# Mutating a minibinder against the cell shape determination protein CcmA

The target was CcmA from unclassified Candidatus Eisenbacteria, or possibly one domain of it: MMKFMSRPEKSEEIPPPNTIIGLGSSVRGTLMVSGTLRIEGEFEGDILNCERLQIGEHGLMRADIEVRDALILGRVVGNVRALGVLEMRSGARVEGDIAATSVVMEQGVHFSGRCTMLDGGTETLEFGSERTHAREHARG

The starting design was a 72-residue minibinder: SPRIVITPDSEFLLGPFVTIEVKADEDGNPYALIQDEDGNYYALLDNGKQHKLGKDRARAEELAEEVVRAAQ

Computed backbone of the complex, before any changes:
Amino acid sequence: MMKFMSRPEKSEEIPPPNTIIGLGSSVRGTLMVSGTLRIEGEFEGDILNCERLQIGEHGLMRADIEVRDALILGRVVGNVRALGVLEMRSGARVEGDIAATSVVMEQGVHFSGRCTMLDGGTETLEFGSERTHAREHARG
Amino acid sequence: SPRIVITPDSEFLLGPFVTIEVKADEDGNPYALIQDEDGNYYALLDNGKQHKLGKDRARAEELAEEVVRAAQ
């Protein structure tokens, strides 16, 4: 009988992450996380084995990141590789190189860096080497 | 919220360092305003097409919105 009920606190329908670095916390190091990591405070270092990364609107992450999916509302400085979807919500700021199968950027997102597609996208299939070769030839 | 999705089929600047600001026109049609290190502006639309807009930001924003509207 969960139909109406609806526990009020469950109205968020967000499963808890396996690990949370809370607002006001600052952590430096290498973190291995199975499942979902949520960053509401500051983290600097490396993240290993993480499936889903969520960076809250106040979160600041200085790391090279490899995950399946990432949801960014706050700030990232470092390279982000998302094997699936990299989603940036309004207000997000990312500085560094990103690579993903799909990148979603809402209005209000700011990104600075290089972007590539992981899925052998059009650029790869249409021969990024050929395009790169042309630039290399033009450069000398 | 208005959003731009970049996939392998998008016309997108690969390789160069860019800055991107995602904006929307008055009707909520999104576009990515992209600037390369040489100061050139581009608009990437939600249909995956990219348009070069020149080096003047104010003019580039005007052109971007014209291009976005024309693509609707």

The site lay mainly along target strands S102–E106 and G108–M117, joined by Q107. The binder's first and second strands paired with them through backbone hydrogen bonds. Its side chains met the target's nonpolar V104, M105, F111, C115 and M117, while its R3 formed salt bridges with the target's E87 and E106. Throughout, mutations are in the binder, and all residues numbered above 72 belong to the target.

Structures and outcomes alike were computed, not measured by experiment. Each step was compared with the baseline, the best design up to that point, and only improvements were carried forward.

## Step 1: P8->Q and V18->I

The binder was altered by P8->Q and V18->I. The loop proline had rested on M117, while the second-strand valine had touched F111 and paired with the backbone of G113. The predicted grip loosened. Q8 reached additionally to L118 and D119, and I18 kept the valine's partners, so the contacts did not explain the decline.

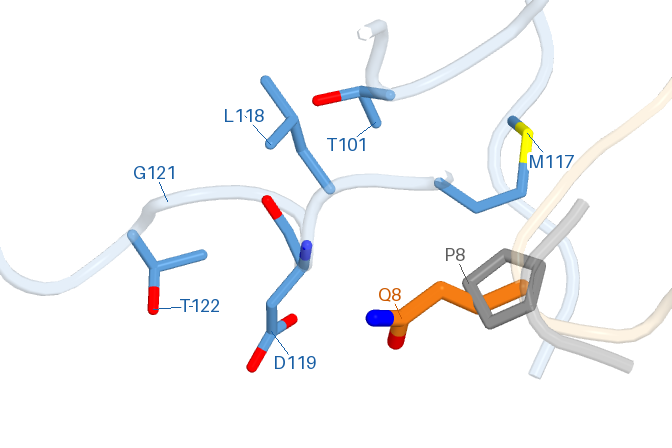
P8->Q near target M117, L118 and D119, with the old side chain gray, the new one orange and target residues blue. Only one of the repeated predictions is pictured each time, with dashes for its possible hydrogen bonds; only those that persist from model to model count as bonds in the text.

## Step 2: L14->P

L14->P replaced a loop leucine that lay against T116. The variant showed reduced binding in the prediction. P14 touched C115 instead, and its ring may have restricted the loop unfavorably.

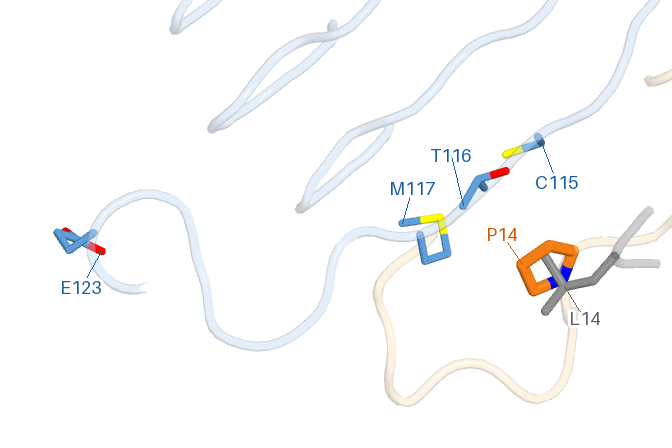
L14->P with target C115, T116 and M117.

## Step 3: V5->T and L13->P

V5->T changed a first-strand contact with V104, and L13->P a loop residue that grazed C115. The predicted affinity exceeded that of the baseline, and both mutations were kept. T5 still met V104, while P13 had no lasting target contact. Threonine preserves valine's branched shape, and proline may have steadied the loop, but neither effect was isolated.

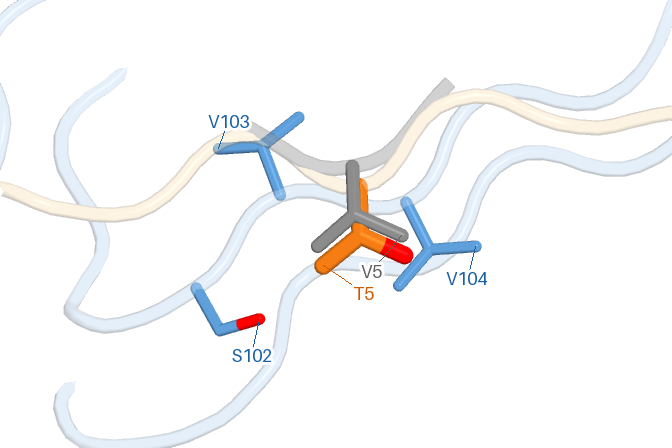
V5->T with target S102, V103 and V104.

## Step 4: Q50->L

Q50->L fell in the fifth strand, at a position without a stable target contact. The modelled binder roughly matched the baseline and was not retained. L50 likewise stayed clear of the target, probably explaining the indifference.

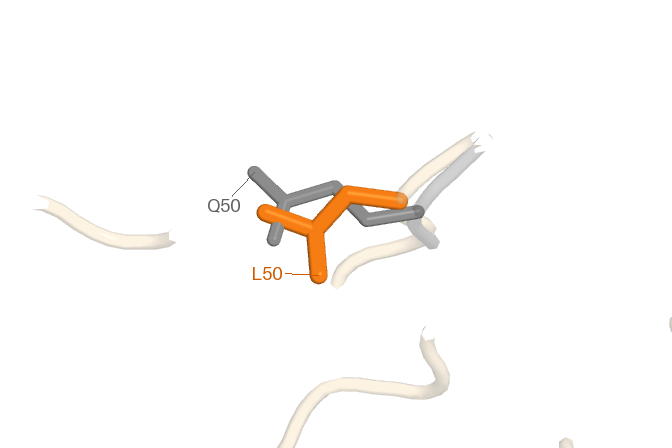
Q50->L, with no target residue close enough to draw.

## Step 5: V22->I

V22->I enlarged a second-strand residue that nestled against M105, E106 and Q107 and paired with the backbones of G108 and V109. The computed grip loosened greatly. I22 retained all these partners, so no lost contact accounted for the result. The space beside the target's turn may have been too tight for an extra carbon.

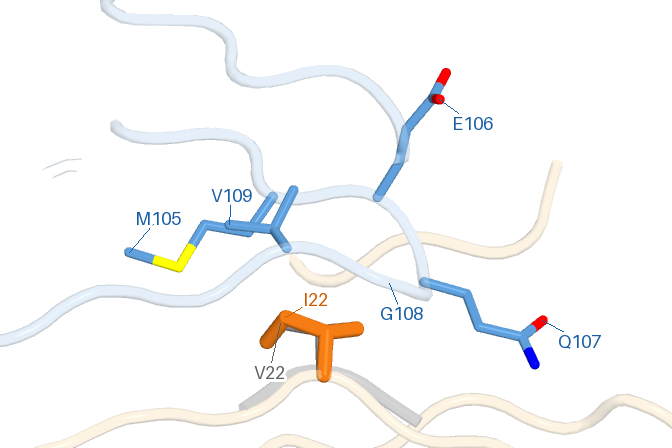
V22->I beside target M105 through V109.

## Step 6: P2->A and V22->G

P2->A changed a residue paired with the backbone of Q107, and V22->G removed the side chain lying against M105, E106 and Q107. The variant showed greatly reduced predicted binding. Backbone hydrogen bonds survived at both positions, but G22 lost the valine's packing, and binder S1 left E106. Backbone pairing alone seemed insufficient, although either mutation could have contributed.

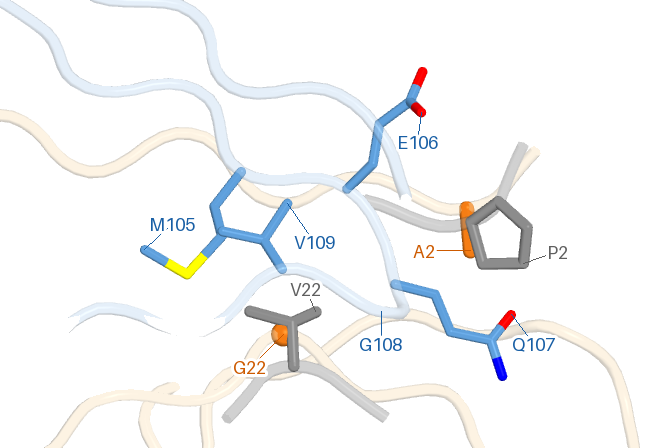
V22->G and P2->A with target M105 through V109.

## Step 7: L14->E and F17->H

L14->E and F17->H made the loop before the second strand more polar. In this baseline L14 had no persistent partner, while F17 lay over S112 and G113. The expected affinity surpassed the baseline's, and the pair was carried forward. H17 kept the packing and added a hydrogen bond to S112, while E14 remained free. The new bond or the replacement of an exposed leucine could have helped.

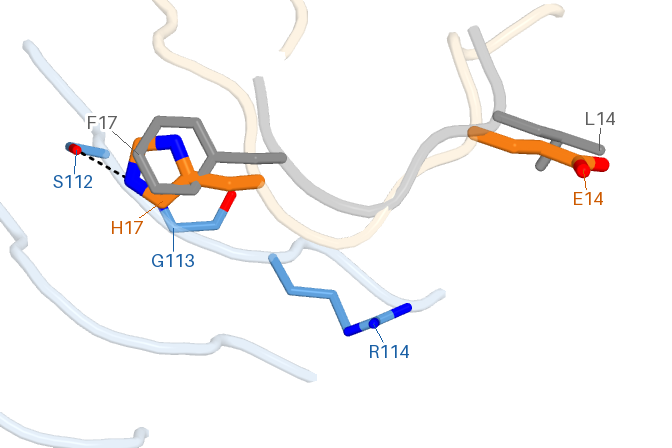
F17->H and L14->E with target S112, G113 and R114.

## Step 8: S1->T and I6->E

S1->T altered a terminal contact with E106, and I6->E replaced a first-strand residue that paired with the backbone of V103 and touched M117. This binder was predicted to fall far short of the baseline. It adopted a different pose, in which neither new residue held a target contact. A charge beside nonpolar M117 was a plausible cause, though it was not tested alone.

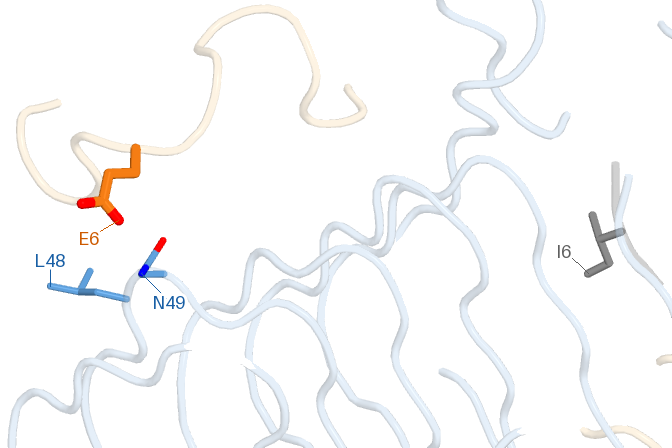
I6->E with target L48 and N49, the old binder laid onto the new pose.

## Step 9: I20->P and V22->P

I20->P and V22->P put prolines in the second strand. I20 had covered M105 and F111 and paired with the latter's backbone, while V22 had paired with G108 and V109. The modelled grip weakened sharply. These backbone hydrogen bonds vanished and the pose shifted, although both prolines still touched the target. Proline lacks an amide hydrogen and probably disrupted the strand pairing.

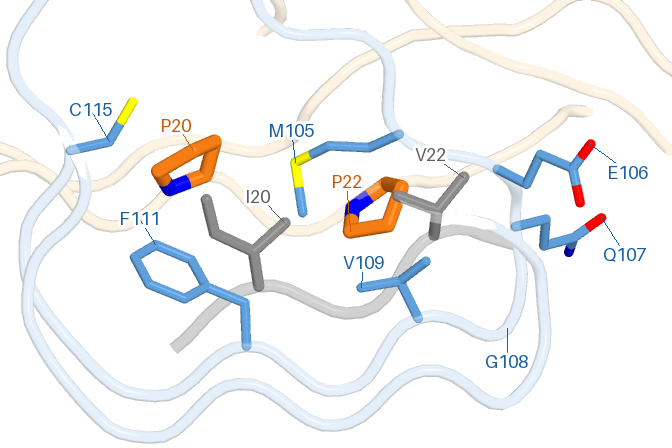
V22->P and I20->P with target M105, G108, V109 and F111.

## Step 10: P2->Y and I20->L

P2->Y changed the proline beside Q107, and I20->L reshaped the side chain over M105 and F111. Predicted binding was greatly reduced. No reliable pose emerged, leaving no contacts from which to infer a cause.

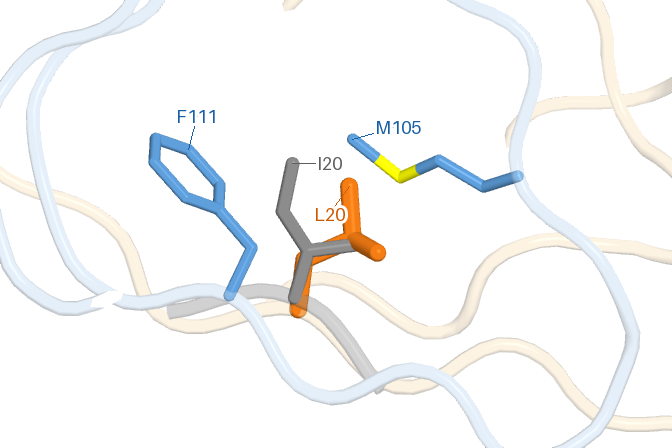
I20->L with target M105 and F111.

## Step 11: F12->Y and G15->E

F12->Y added a hydroxyl to the ring resting on C115, and G15->E gave a side chain to a loop glycine that skimmed R114. The computed affinity trailed far behind the baseline's. The pose shifted, Y12 only grazed C115, and E15 formed no salt bridge with R114. The hydroxyl may have suited the nonpolar contact poorly, or the loop may have needed glycine's flexibility.

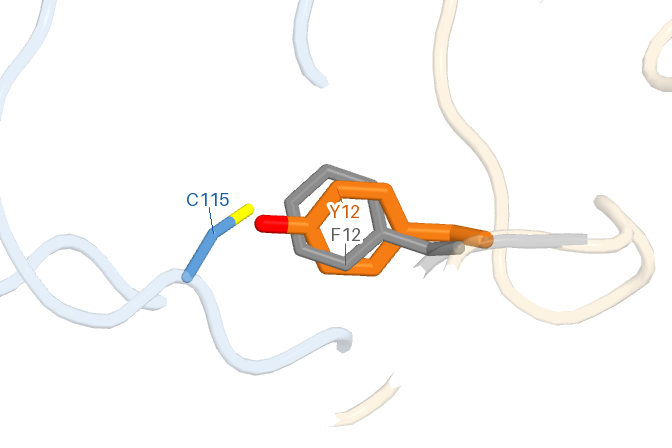
F12->Y with target C115.

## Step 12: P2->A and T19->S

P2->A and T19->S trimmed side chains that leaned on Q107 and S112, respectively. This binder underperformed the baseline in the prediction. A2 kept only its backbone hydrogen bond, S19 merely brushed F111 and S112, and binder S1 left E106. Thinner packing at these peripheral positions was a likely reason.

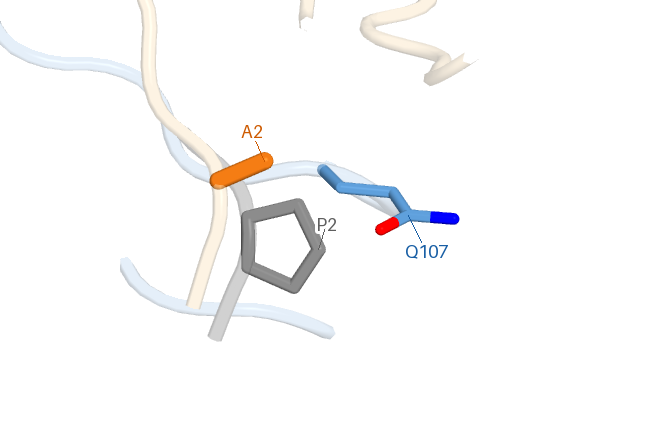
P2->A with target Q107.

## Step 13: V18->W and I20->Y

V18->W and I20->Y placed aromatic rings at the second-strand positions touching F111. The predicted grip slackened greatly. W18 met R114 and C115 instead of F111, whereas Y20 kept the isoleucine's partners. Binder T5 and A24 lost their contacts with V104 and Q107, suggesting that the added bulk disturbed the fit elsewhere.

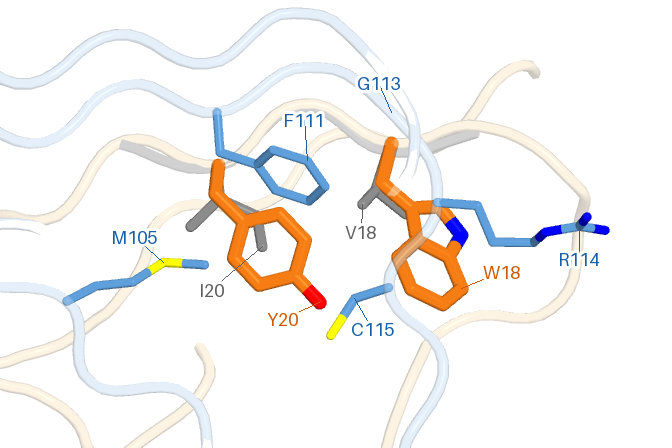
I20->Y and V18->W with target M105, F111, R114 and C115.

## Step 14: I6->L and V18->F

I6->L and V18->F changed the side chains facing M117 and F111, respectively. The variant showed weaker computed binding. L6 added packing against V103 and M105, but F18 lost F111 and kept only its backbone bond to G113. That loss may have outweighed the added contacts, though the mutations were not separated here.

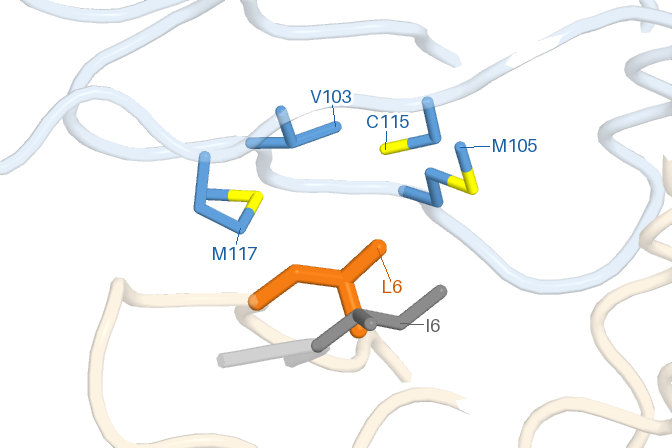
I6->L with target V103, M105, C115 and M117.

## Step 15: I6->Y

I6->Y enlarged the residue that paired with V103 and rested on M117. The modelled affinity fell far below the baseline's. Y6 spread over V103, M105 and M117, while binder V18 lost contact with F111. The ring probably crowded the nonpolar patch shared by the binder's two strands.

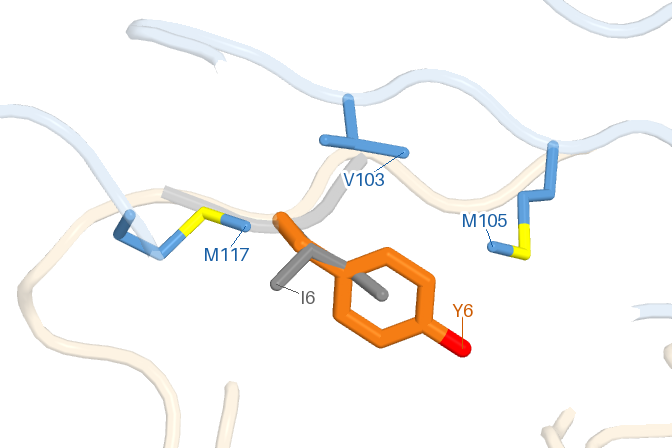
I6->Y with target V103, M105 and M117.

## Step 16: V22->P and K23->R

V22->P replaced the valine paired with G108 and V109, and K23->R a neighbor that scarcely reached Q107. This binder was predicted to perform far below the baseline. P22 lost the backbone pairing, R23 gained nothing, and binder V18 and A24 came away from F111 and Q107. Proline's interruption of the strand was again the likeliest explanation.

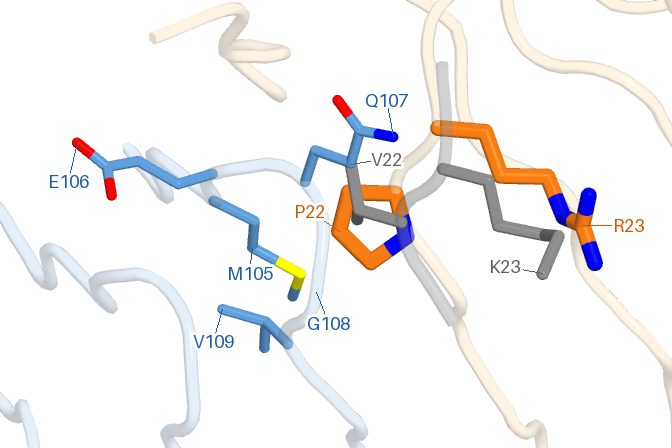
V22->P and K23->R with target M105 through V109.

## Step 17: H17->Q and V18->S

H17->Q replaced the histidine hydrogen-bonded to S112, and V18->S the valine against F111. The expected grip loosened greatly. Q17 only skirted G113 and R114, while S18 kept its backbone bond but lost F111. A small polar side chain probably covered that aromatic ring poorly, although the histidine's lost contacts may also have mattered.

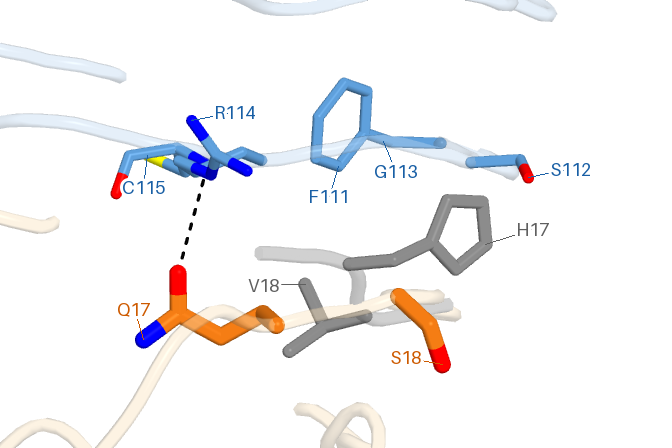
H17->Q and V18->S with target F111 through C115.

## Step 18: P16->S

P16->S replaced a loop proline in glancing contact with G113 and R114. The variant showed improved predicted binding and became the baseline. S16 itself hardly touched the target, but binder E14 now lay against M117 and hydrogen-bonded to its backbone, and the backbone of binder G15 bonded to R114. Binder H17 gave up S112, so that hydrogen bond appeared dispensable. Removing the proline probably let the loop settle more favorably.

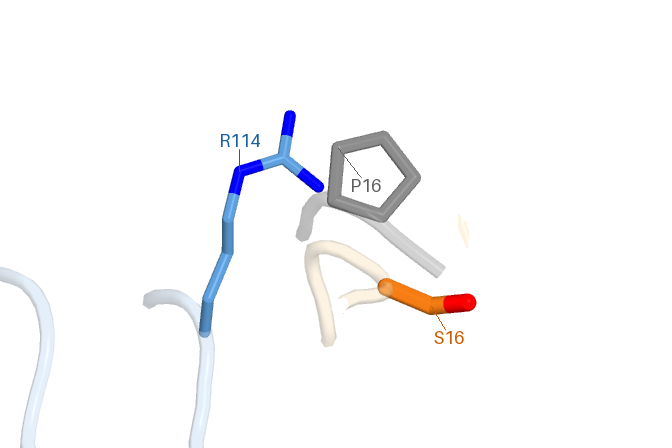
P16->S with target R114.

## Step 19: V18->F

V18->F, now made alone, enlarged the valine that touched F111 and paired with G113. The predicted affinity lagged far behind the baseline's. F18 kept these partners and added C115, but binder A24 lost Q107. As with tryptophan, the ring may have been too bulky for the strand to lie evenly.

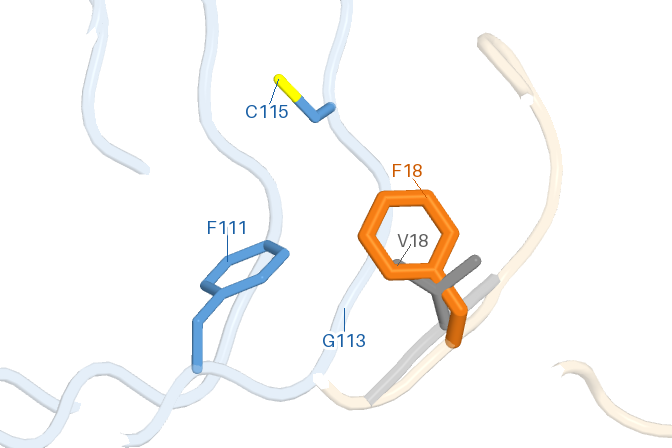
V18->F with target F111, G113 and C115.

## The final design: V5->T, L13->P, L14->E, P16->S and F17->H

The best design, predicted to bind far better than the start, came from step 18: SPRITITPDSEFPEGSHVTIEVKADEDGNPYALIQDEDGNYYALLDNGKQHKLGKDRARAEELAEEVVRAAQ

Its interface was modelled with confidence and included a salt bridge between binder E37 and target R114. Four of its five mutations lay in the loop between the first and second strands.

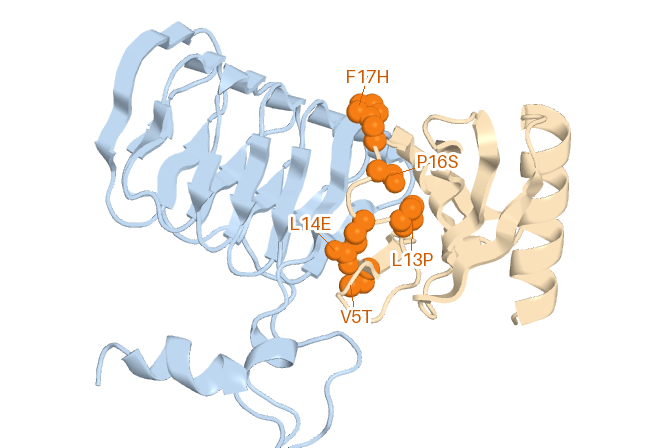
The final complex, with the target pale blue, the binder pale orange and side chains that differ from the start as orange spheres.

## What the predictions favored

The predictions favored two binder strands paired with the target's backbone: I4 and I6 with M105 and V103, and V18, I20 and V22 with G113, F111, V109 and G108. Compact, branched, nonpolar side chains suited this core, with isoleucine at binder positions 6 and 20 and valine at 18 and 22. Single mutations argued against enlargement at 6, 18 and 22, even when it added contacts. Evidence against strand prolines, a charge at 6, smaller residues at 18 or 22, and any replacement of I20 came only from paired mutations.

Around the core, the best model retained binder P2, F12, G15 and T19, accepted threonine at 5, and kept the untested salt bridges of R3. The connecting loop offered the most room for change. There the predictions favored serine over proline at 16, accommodated proline at 13 and polar residues at 14 and 17, and disfavored proline at 14.